# Tuning a nanobody against an iron-molybdenum cofactor biosynthesis protein

The target was a dinitrogenase iron-molybdenum cofactor biosynthesis protein from Dethiosulfovibrio, or possibly one domain of it.

Target sequence: MKIAFPVENGLICPHFGHAPEFVFVEIKDGVQGKRETETPPKHEPGVLPRWLKENGTDVLVSGGLGSRASEILVSQGIQVITGVTGPIDQAIAKLIDGELKGTGSLCSHDHGDCDH

Starting nanobody: QVQLQESGGGLVQAGGSLRLSCAASGRTEFLNSMGWFRQAPGKEREFVAAINLLKGTTKYVDSVKGRFTISRDNSKNTVYLEMNSLKPEDTAVYYCGAALLGSGGGYDPSDIAYWGQGTQVTVSS

Here is the predicted structure of the unmutated complex.
């Protein structure tokens, strides 16, 4: 299983489409494997979801995500976890322990911040 | 989506044993945990036991510790609840529940993404 995190300064980004980096973590049988940091392509409609799919992403963990981006990711077979904040290392540890809990999407249609 | 099918409920005398099964089918690859909840008449659905599908770690409500054992098969698509030393207060409808990755450990009914139909357990004195 390969998990993607949008990251800035060691923190999970609240804005999926504005993240300067993505961290990819492989997890198999509750054990952390390979961890890589990649610079995402420029943010354009549909580009990030396709790039995540091409990187073999199974799960995206983000602070926020718009409904349209979520629909595209889910249509590609990518599980989406939203409302996760704070240091990425804490989120990875909780994911491995089976205790990671997101609050759901932080984005609302009134904000417009999550989908770019 | 995920479908959950429980079996193994029934009527048993106090001090007896039952084994419940829950089989998961569909898109099970993103499940984090499976577990058991129960609801007695006039009460809220309460957590009984859960097993993490990645690490196999378990958690129990205090009232069933030492009497109930949750386990899973090698496929990780079926979980069991072995209930021993049953008491009349264990009488309830037992529901299988499954939580997705990112929904926590699956200890709260509000965090459960998929529910079974329930199976009745009745413990007579």
């Amino acid at each position: 299983m390969k998990i993607a995190f949008p990251v800035e300064n060691g923190l999970i980004c609240p804005h999926f489409g504005h993240a300067p980096e993505f961290v990819f973590v492989e997890i198999k049988d509750g054990v952390q494997g390979k961890r890589e940091t990649e610079t995402p392509p420029k943010h354009e409609p549909g580009v990030l979801p396709r790039w995540l799919k091409e990187n073999g992403t199974d799960v995206l963990v983000s602070g926020g995500l718009g409904s349209r981006a979520s629909e595209i990711l889910v249509s590609q077979g990518i599980q989406v976890i939203t409302g996760v904040t704070g240091p990425i290392d804490q989120a990875i540890a909780k994911l491995i322990d089976g205790e990671l809990k997101g609050t759901g999407s932080l984005c609302s249609h009134d904000h417009g911040d999550c989908d770019h | 989506q995920v479908q959950l099918q429980e079996s193994g409920g029934g009527l048993v005398q106090a001090g007896g044993s039952l084994r419940l099964s829950c089989a998961a089918s569909g898109r099970t690859e993103f499940l984090n945990s499976m577990g058991w909840f129960r609801q007695a008449p006039g009460k809220e659905r309460e957590f009984v036991a859960a097993i993490n599908l990645l690490k196999g770690t378990t958690k129990y409500v205090d009232s069933v510790k030492g009497r109930f054992t949750i386990s899973r098969d090698n496929s990780k698509n079926t979980v069991y609840l072995e209930m021993n030393s049953l008491k009349p207060e264990d009488t309830a409808v037992y529901y299988c529940g499954a939580a997705l990755l990112g929904s926590g450990g699956g200890y709260d009914p509000s965090d459960i993404a998929y529910w079974g139909q329930g199976t009745q357990v009745t413990v007579s004195s």

The site on the target included strand residues such as Met1, Val59, Gln79 and Ile81, a helical stretch from Leu95 to Asp97, and the following loop through Gly102. Numbering is sequential along each chain, with no antibody scheme. All structures and binding effects here were computed, and would need experiments to confirm them.

## 1. N52I, L100Y, G102D

When introduced into the starting binder, these mutations impaired predicted binding. Ile52 settled against target Gly98, and Tyr100 only grazed target Gln79, as leucine had. Asp102 kept glycine's backbone hydrogen bond to target Gly102 but put a charge against hydrophobic Ile81, a possible cost that was not isolated.

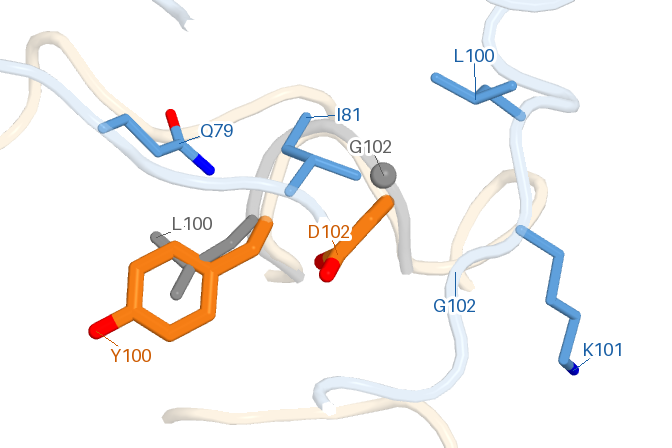
G102D and L100Y near target Gln79, Ile81 and Gly102, with old side chains gray, new ones orange and target residues blue. Throughout, dashed lines are the polar contacts of just the one model drawn; some don't hold up in repeat predictions, and the text doesn't count them.

## 2. G102M

G102M made the modelled binder bind far worse. Methionine kept the backbone hydrogen bond and reached target Ile3, Val61, Ile81 and Leu100. Those hydrophobic contacts looked favorable and did not explain the drop, though the side chain may have been crowded.

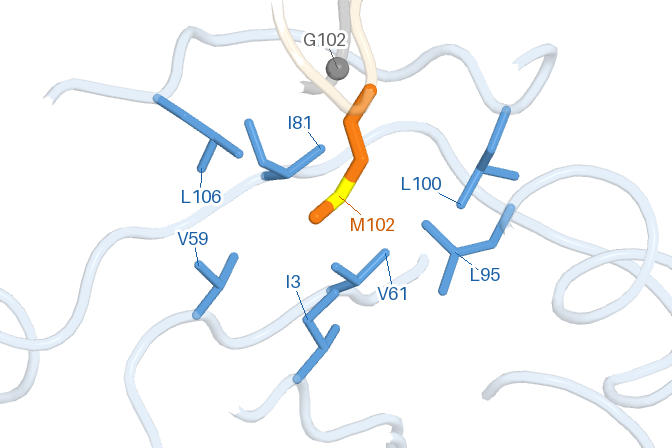
G102M among target Ile3, Val61, Ile81 and Leu100.

## 3. F30Y, L100Y, L101I

Once these mutations were made, the predicted interaction was undermined. Binder Phe30 had rested against target Asp58, Val59 and Gln79, whereas tyrosine hydrogen-bonded to the target's Gly77 backbone. That lost packing may have outweighed Ile101's added contact with target Leu95. Binder Tyr100 remained peripheral.

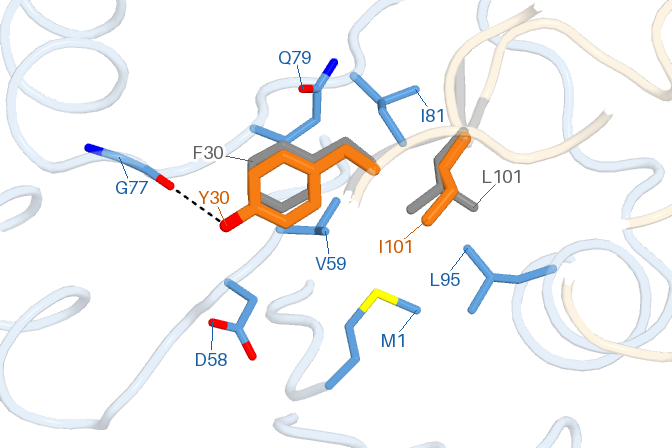
L101I and F30Y with target Met1, Val59, Gly77 and Leu95.

## 4. F30D, Y107W, D111G

This combination was predicted to be a large setback. No reliable pose emerged, so new contacts could not be read. The mutations removed the binder's Phe30 ring and its salt bridge from Asp111 to target Lys101, and replaced the tyrosine that had engaged target Glu99.

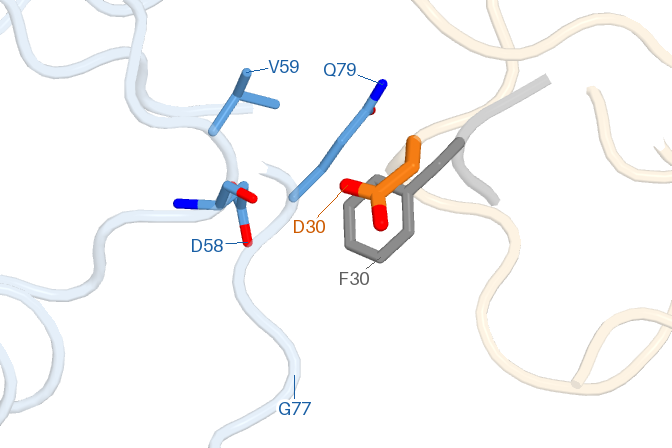
F30D beside target Asp58, Val59 and Gln79.

## 5. L100S, G102Y, G105K

Introduced together, these mutations severely impaired predicted binding. The binder's placement became uncertain. Its Leu100 and Gly105 had only skimmed the target, so bulk at position 102 was a reasonable suspect, given the methionine result.

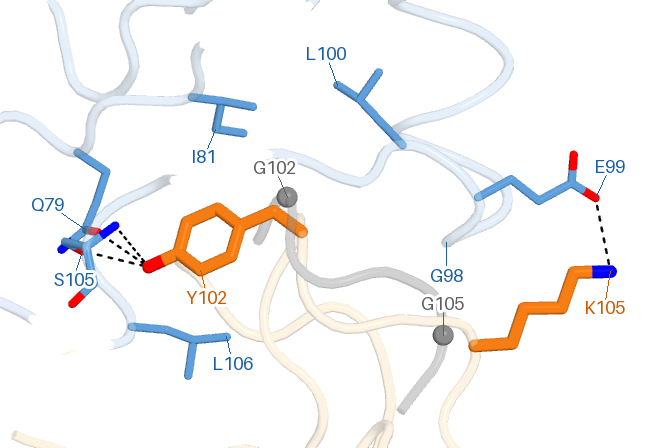
G102Y and G105K near target Ile81, Gly98, Glu99 and Leu100.

## 6. F30S, L101V, S103N

These changes made the binder bind far worse in the prediction. There was no dependable complex to inspect. Serine at 30 and valine at 101 both shrank binder side chains that had leaned on the target's strands, which may have removed too much nonpolar surface.

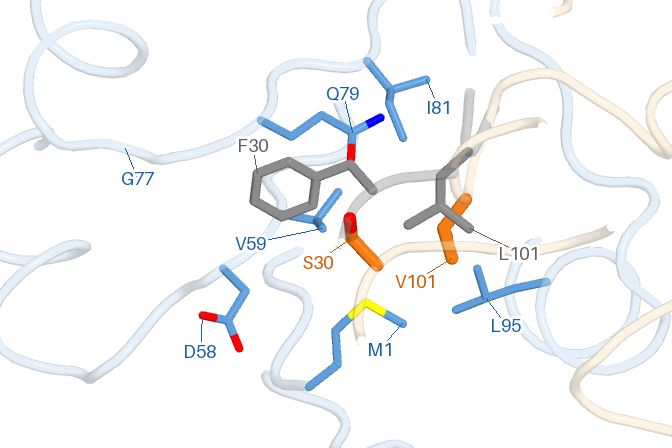
L101V and F30S with target Met1, Asp58, Val59 and Gln79.

## 7. L101V

With L101V alone, the modelled interaction was weakened. Valine still touched target Met1 and added a backbone hydrogen bond to target Gln79, but binder Phe30 lost its packing on that glutamine. The shorter, beta-branched residue may have disturbed the neighboring fit.

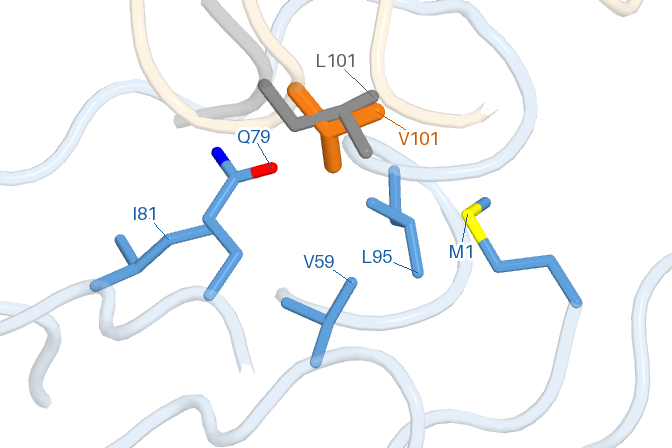
L101V near target Met1, Val59 and Gln79.

## 8. R27T, N52L, G102D

This set was likely a setback for computed binding. Leu52 met target Gly98, while Thr27 had no lasting contact. As in the first variant, Asp102 lay against target Ile81 and binder Tyr107 lost its hydrogen bond to target Glu99, which cast suspicion on the shared aspartate.

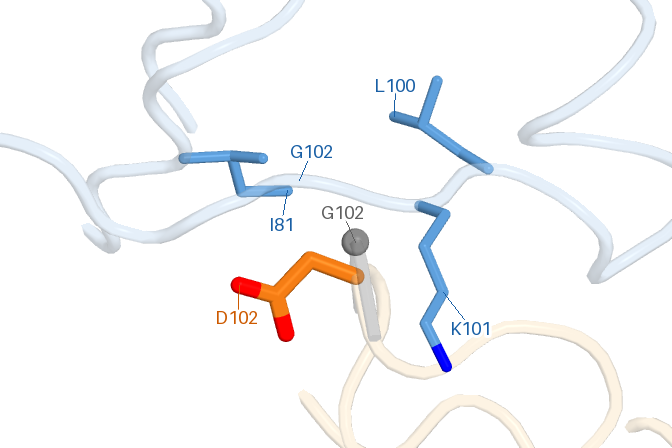
G102D beside target Ile81, Leu100, Lys101 and Gly102.

## 9. R27S, L100R, L101I

When introduced, these mutations had essentially no effect on predicted binding, and the starting design remained the running best. Arg100 hydrogen-bonded to target Gln79, Ile101 extended its packing from target Met1 to Ile81 and Leu95, and Ser27 gave up a faint contact with target Gly77. Isoleucine seemed tolerable here, but the added contacts brought no net benefit.

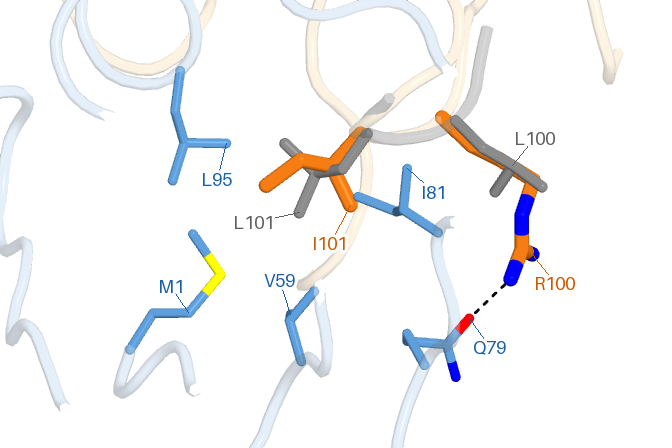
L101I and L100R with target Met1, Gln79, Ile81 and Leu95.

## 10. F30Y, G102A, Y107H

These mutations made predicted binding far worse. The pose was too uncertain to interpret. F30Y had cost packing before, and even alanine restricts a backbone more than glycine does, but neither could be separated from the change at binder Tyr107.

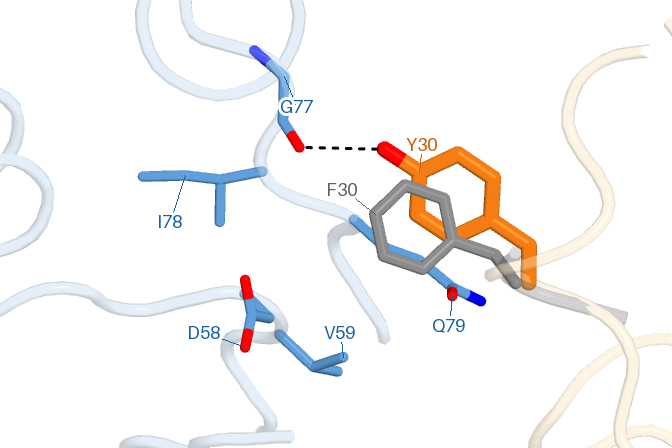
F30Y near target Asp58, Val59, Gly77 and Gln79.

## 11. L100F, G102W, Y107F

Once these aromatics went in, the computed interaction was badly undermined. No trustworthy pose was found. Tryptophan was plausibly too large for binder position 102, and Phe107 lacked the hydroxyl that tyrosine could offer target Glu99.

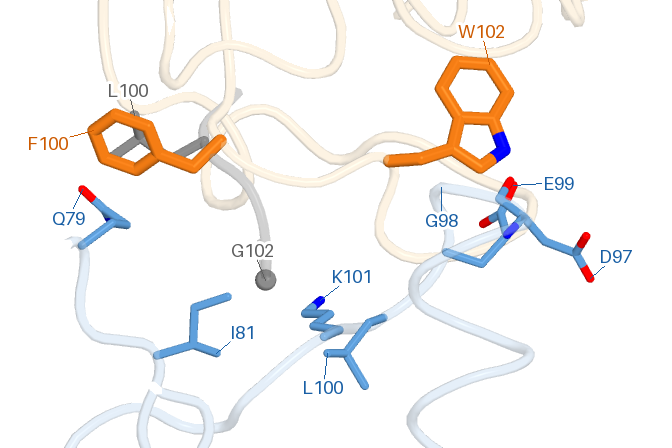
G102W and L100F laid onto the earlier design's pose, near target Gln79, Ile81 and Leu100.

## 12. N52I, S103R, I112Y

This trio was a predicted improvement and became the running best. Ile52 packed against target Gly98, which asparagine had only brushed. Arg103 stayed marginal, and Tyr112 made no steady contact.

Elsewhere, binder Leu54 gained packing on target Met1 and Leu95, and binder Arg27 hydrogen-bonded to the target's Gly77 backbone, although binder Tyr107 let go of target Glu99. Better seating of CDR2 was a plausible explanation, but no single mutation could be credited.

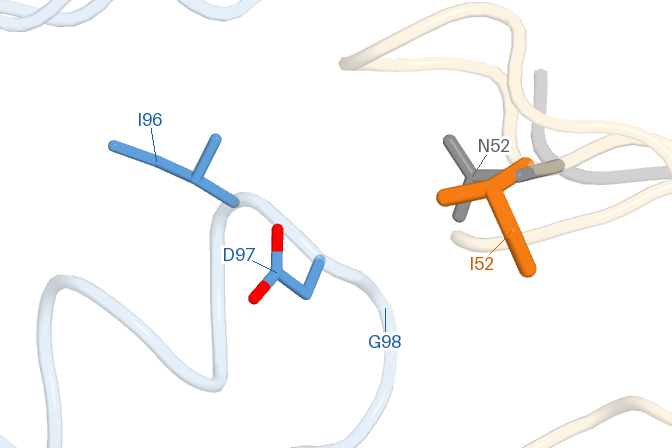
N52I beside target Ile96, Asp97 and Gly98.

## 13. G102P

When introduced into the new running best, G102P severely impaired predicted binding. The binder could not be placed reliably. Proline has no amide hydrogen and a constrained backbone, either of which could have disrupted the pairing with target Gly102.

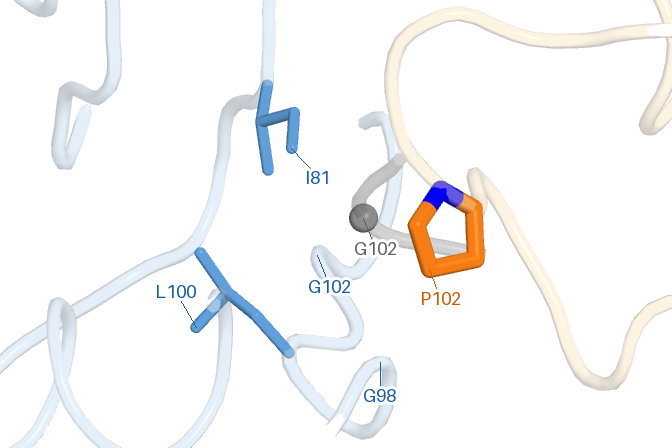
G102P near target Ile81, Leu100 and Gly102.

## 14. F30H, L54T, G104W

These mutations made the modelled binder bind far worse. Thr54 touched target Gly30 and hydrogen-bonded to the target's Ile96 backbone, but lost leucine's packing on target Met1 and Leu95 and its backbone bond to Gly30. His30 contacted target Asp58 and Gln79 but not Val59.

Trp104 lay against target Lys101, whose salt bridge to binder Asp111 disappeared, as did the bridge from binder Lys76 to target Asp29. Both hydrophobic and ionic losses probably contributed.

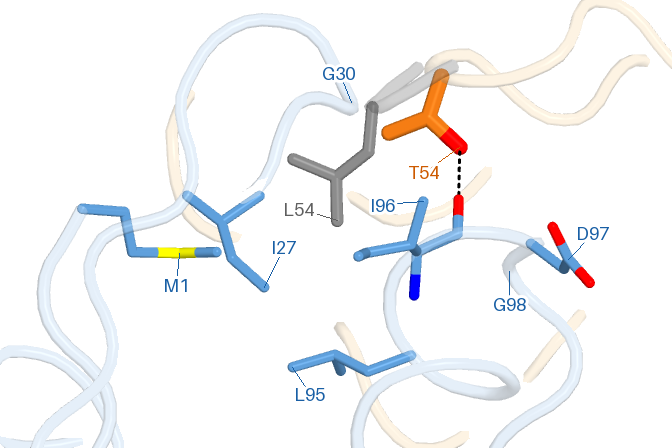
L54T among target Met1, Gly30, Leu95 and Ile96.

## 15. L53G

Once L53G was made, the predicted interaction was strengthened, and the mutation was carried forward. Binder Leu53 had made no steady contact, and glycine only skimmed target Leu95 through Gly98. The gain appeared next door, where binder Leu54 added packing on target Ile27 and Ile96 and a backbone hydrogen bond with Ile96. Glycine's small size or flexibility probably let CDR2 settle closer to the helix.

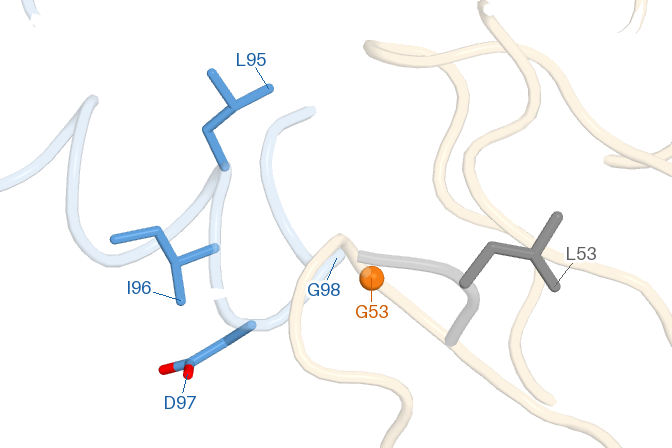
L53G, with the old binder laid onto the new pose, beside target Leu95 through Gly98.

## 16. L100Y, G104P, D111M

This variant was a predicted setback. Pro104 packed along target Glu99, Leu100 and Lys101 more closely than glycine had, while binder Tyr100 found no stable partner. Neutral Met111 could not keep the salt bridge to target Lys101, a loss that may have outweighed the proline's contacts.

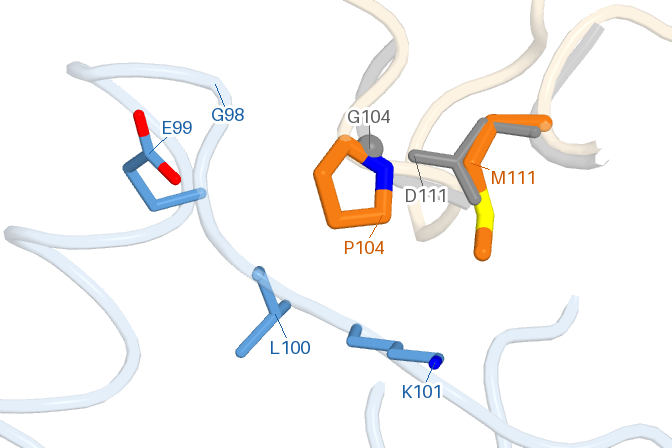
G104P and D111M near target Glu99, Leu100 and Lys101.

## 17. D111E

Introduced alone, D111E had no appreciable effect on predicted binding, so the running best kept aspartate. Glutamate formed the same salt bridge to target Lys101, suggesting that charge mattered more than length.

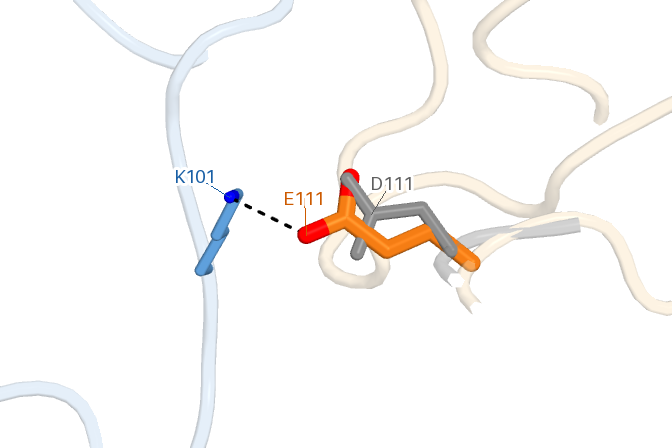
D111E beside target Lys101.

## 18. E29S, L31F, D111E

These mutations made the binder bind better in the prediction, and all were kept. Binder position 29 shifted its light touch from target Met1 to Gln79, Phe31 made no steady contact, and Glu111 held the bridge to target Lys101.

Binder Phe30 gained packing on target Met1 and traded its packing on Gln79 for a backbone hydrogen bond, while binder Leu54 added a backbone bond with target Leu95. Binder Lys76 lost its bridge to target Asp29, and binder Leu101 left target Met1. Since D111E alone was a wash, the CDR1 changes probably helped, perhaps by repositioning Phe30.

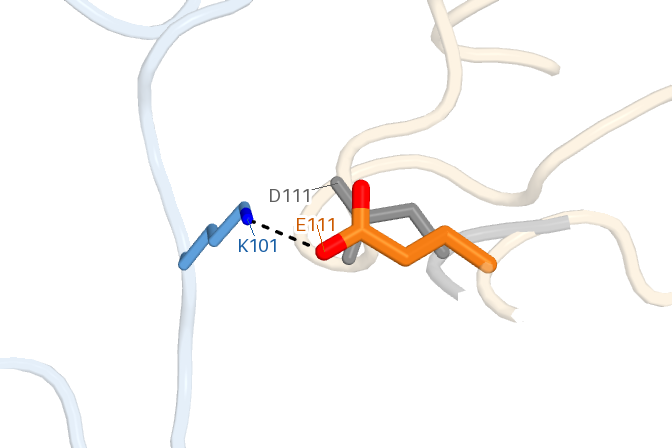
D111E in this variant, with target Lys101.

## What this target wants from a binder

The overall best was variant 18, carrying E29S, L31F, N52I, L53G, S103R, D111E and I112Y. It was predicted to bind far better than the start, with a confidently modelled interface.

Final sequence: QVQLQESGGGLVQAGGSLRLSCAASGRTSFFNSMGWFRQAPGKEREFVAAIIGLKGTTKYVDSVKGRFTISRDNSKNTVYLEMNSLKPEDTAVYYCGAALLGRGGGYDPSEYAYWGQGTQVTVSS

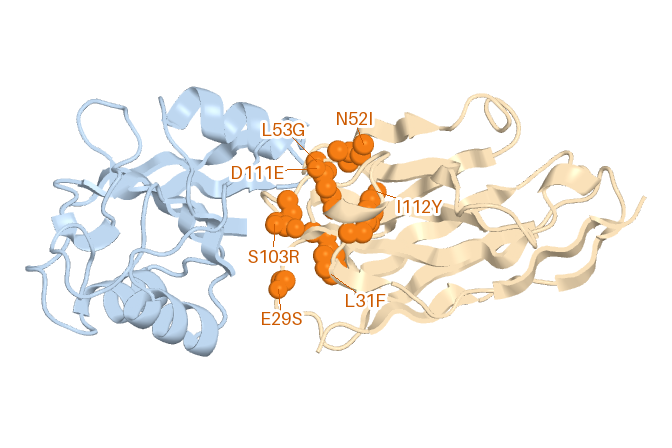
The final complex, with the target pale blue, the binder pale orange and side chains that differ from the start as orange spheres.

The predictions favored hydrophobic anchors from each binder CDR: Phe30 on target Met1, Asp58 and Val59; Leu54 on target Met1, Ile27, Leu95 and Ile96; and Leu101 on target Val59 and Ile81. Glycine suited binder position 53, beside the backbone pairing with the target helix, and position 102, which paired with target Gly102. Around these, binder Asn32 hydrogen-bonded to target Gly98, binder Lys55 bridged to target Asp97, and either acidic residue at binder position 111 met target Lys101.

The predictions disfavored every variant that replaced binder Gly102 or Phe30, shortened Leu101 or Leu54, or removed the charge at 111, although only G102M, G102P and L101V were tested alone. Extra contacts were no guarantee of progress, and the favored changes mostly appeared to help existing anchors sit better.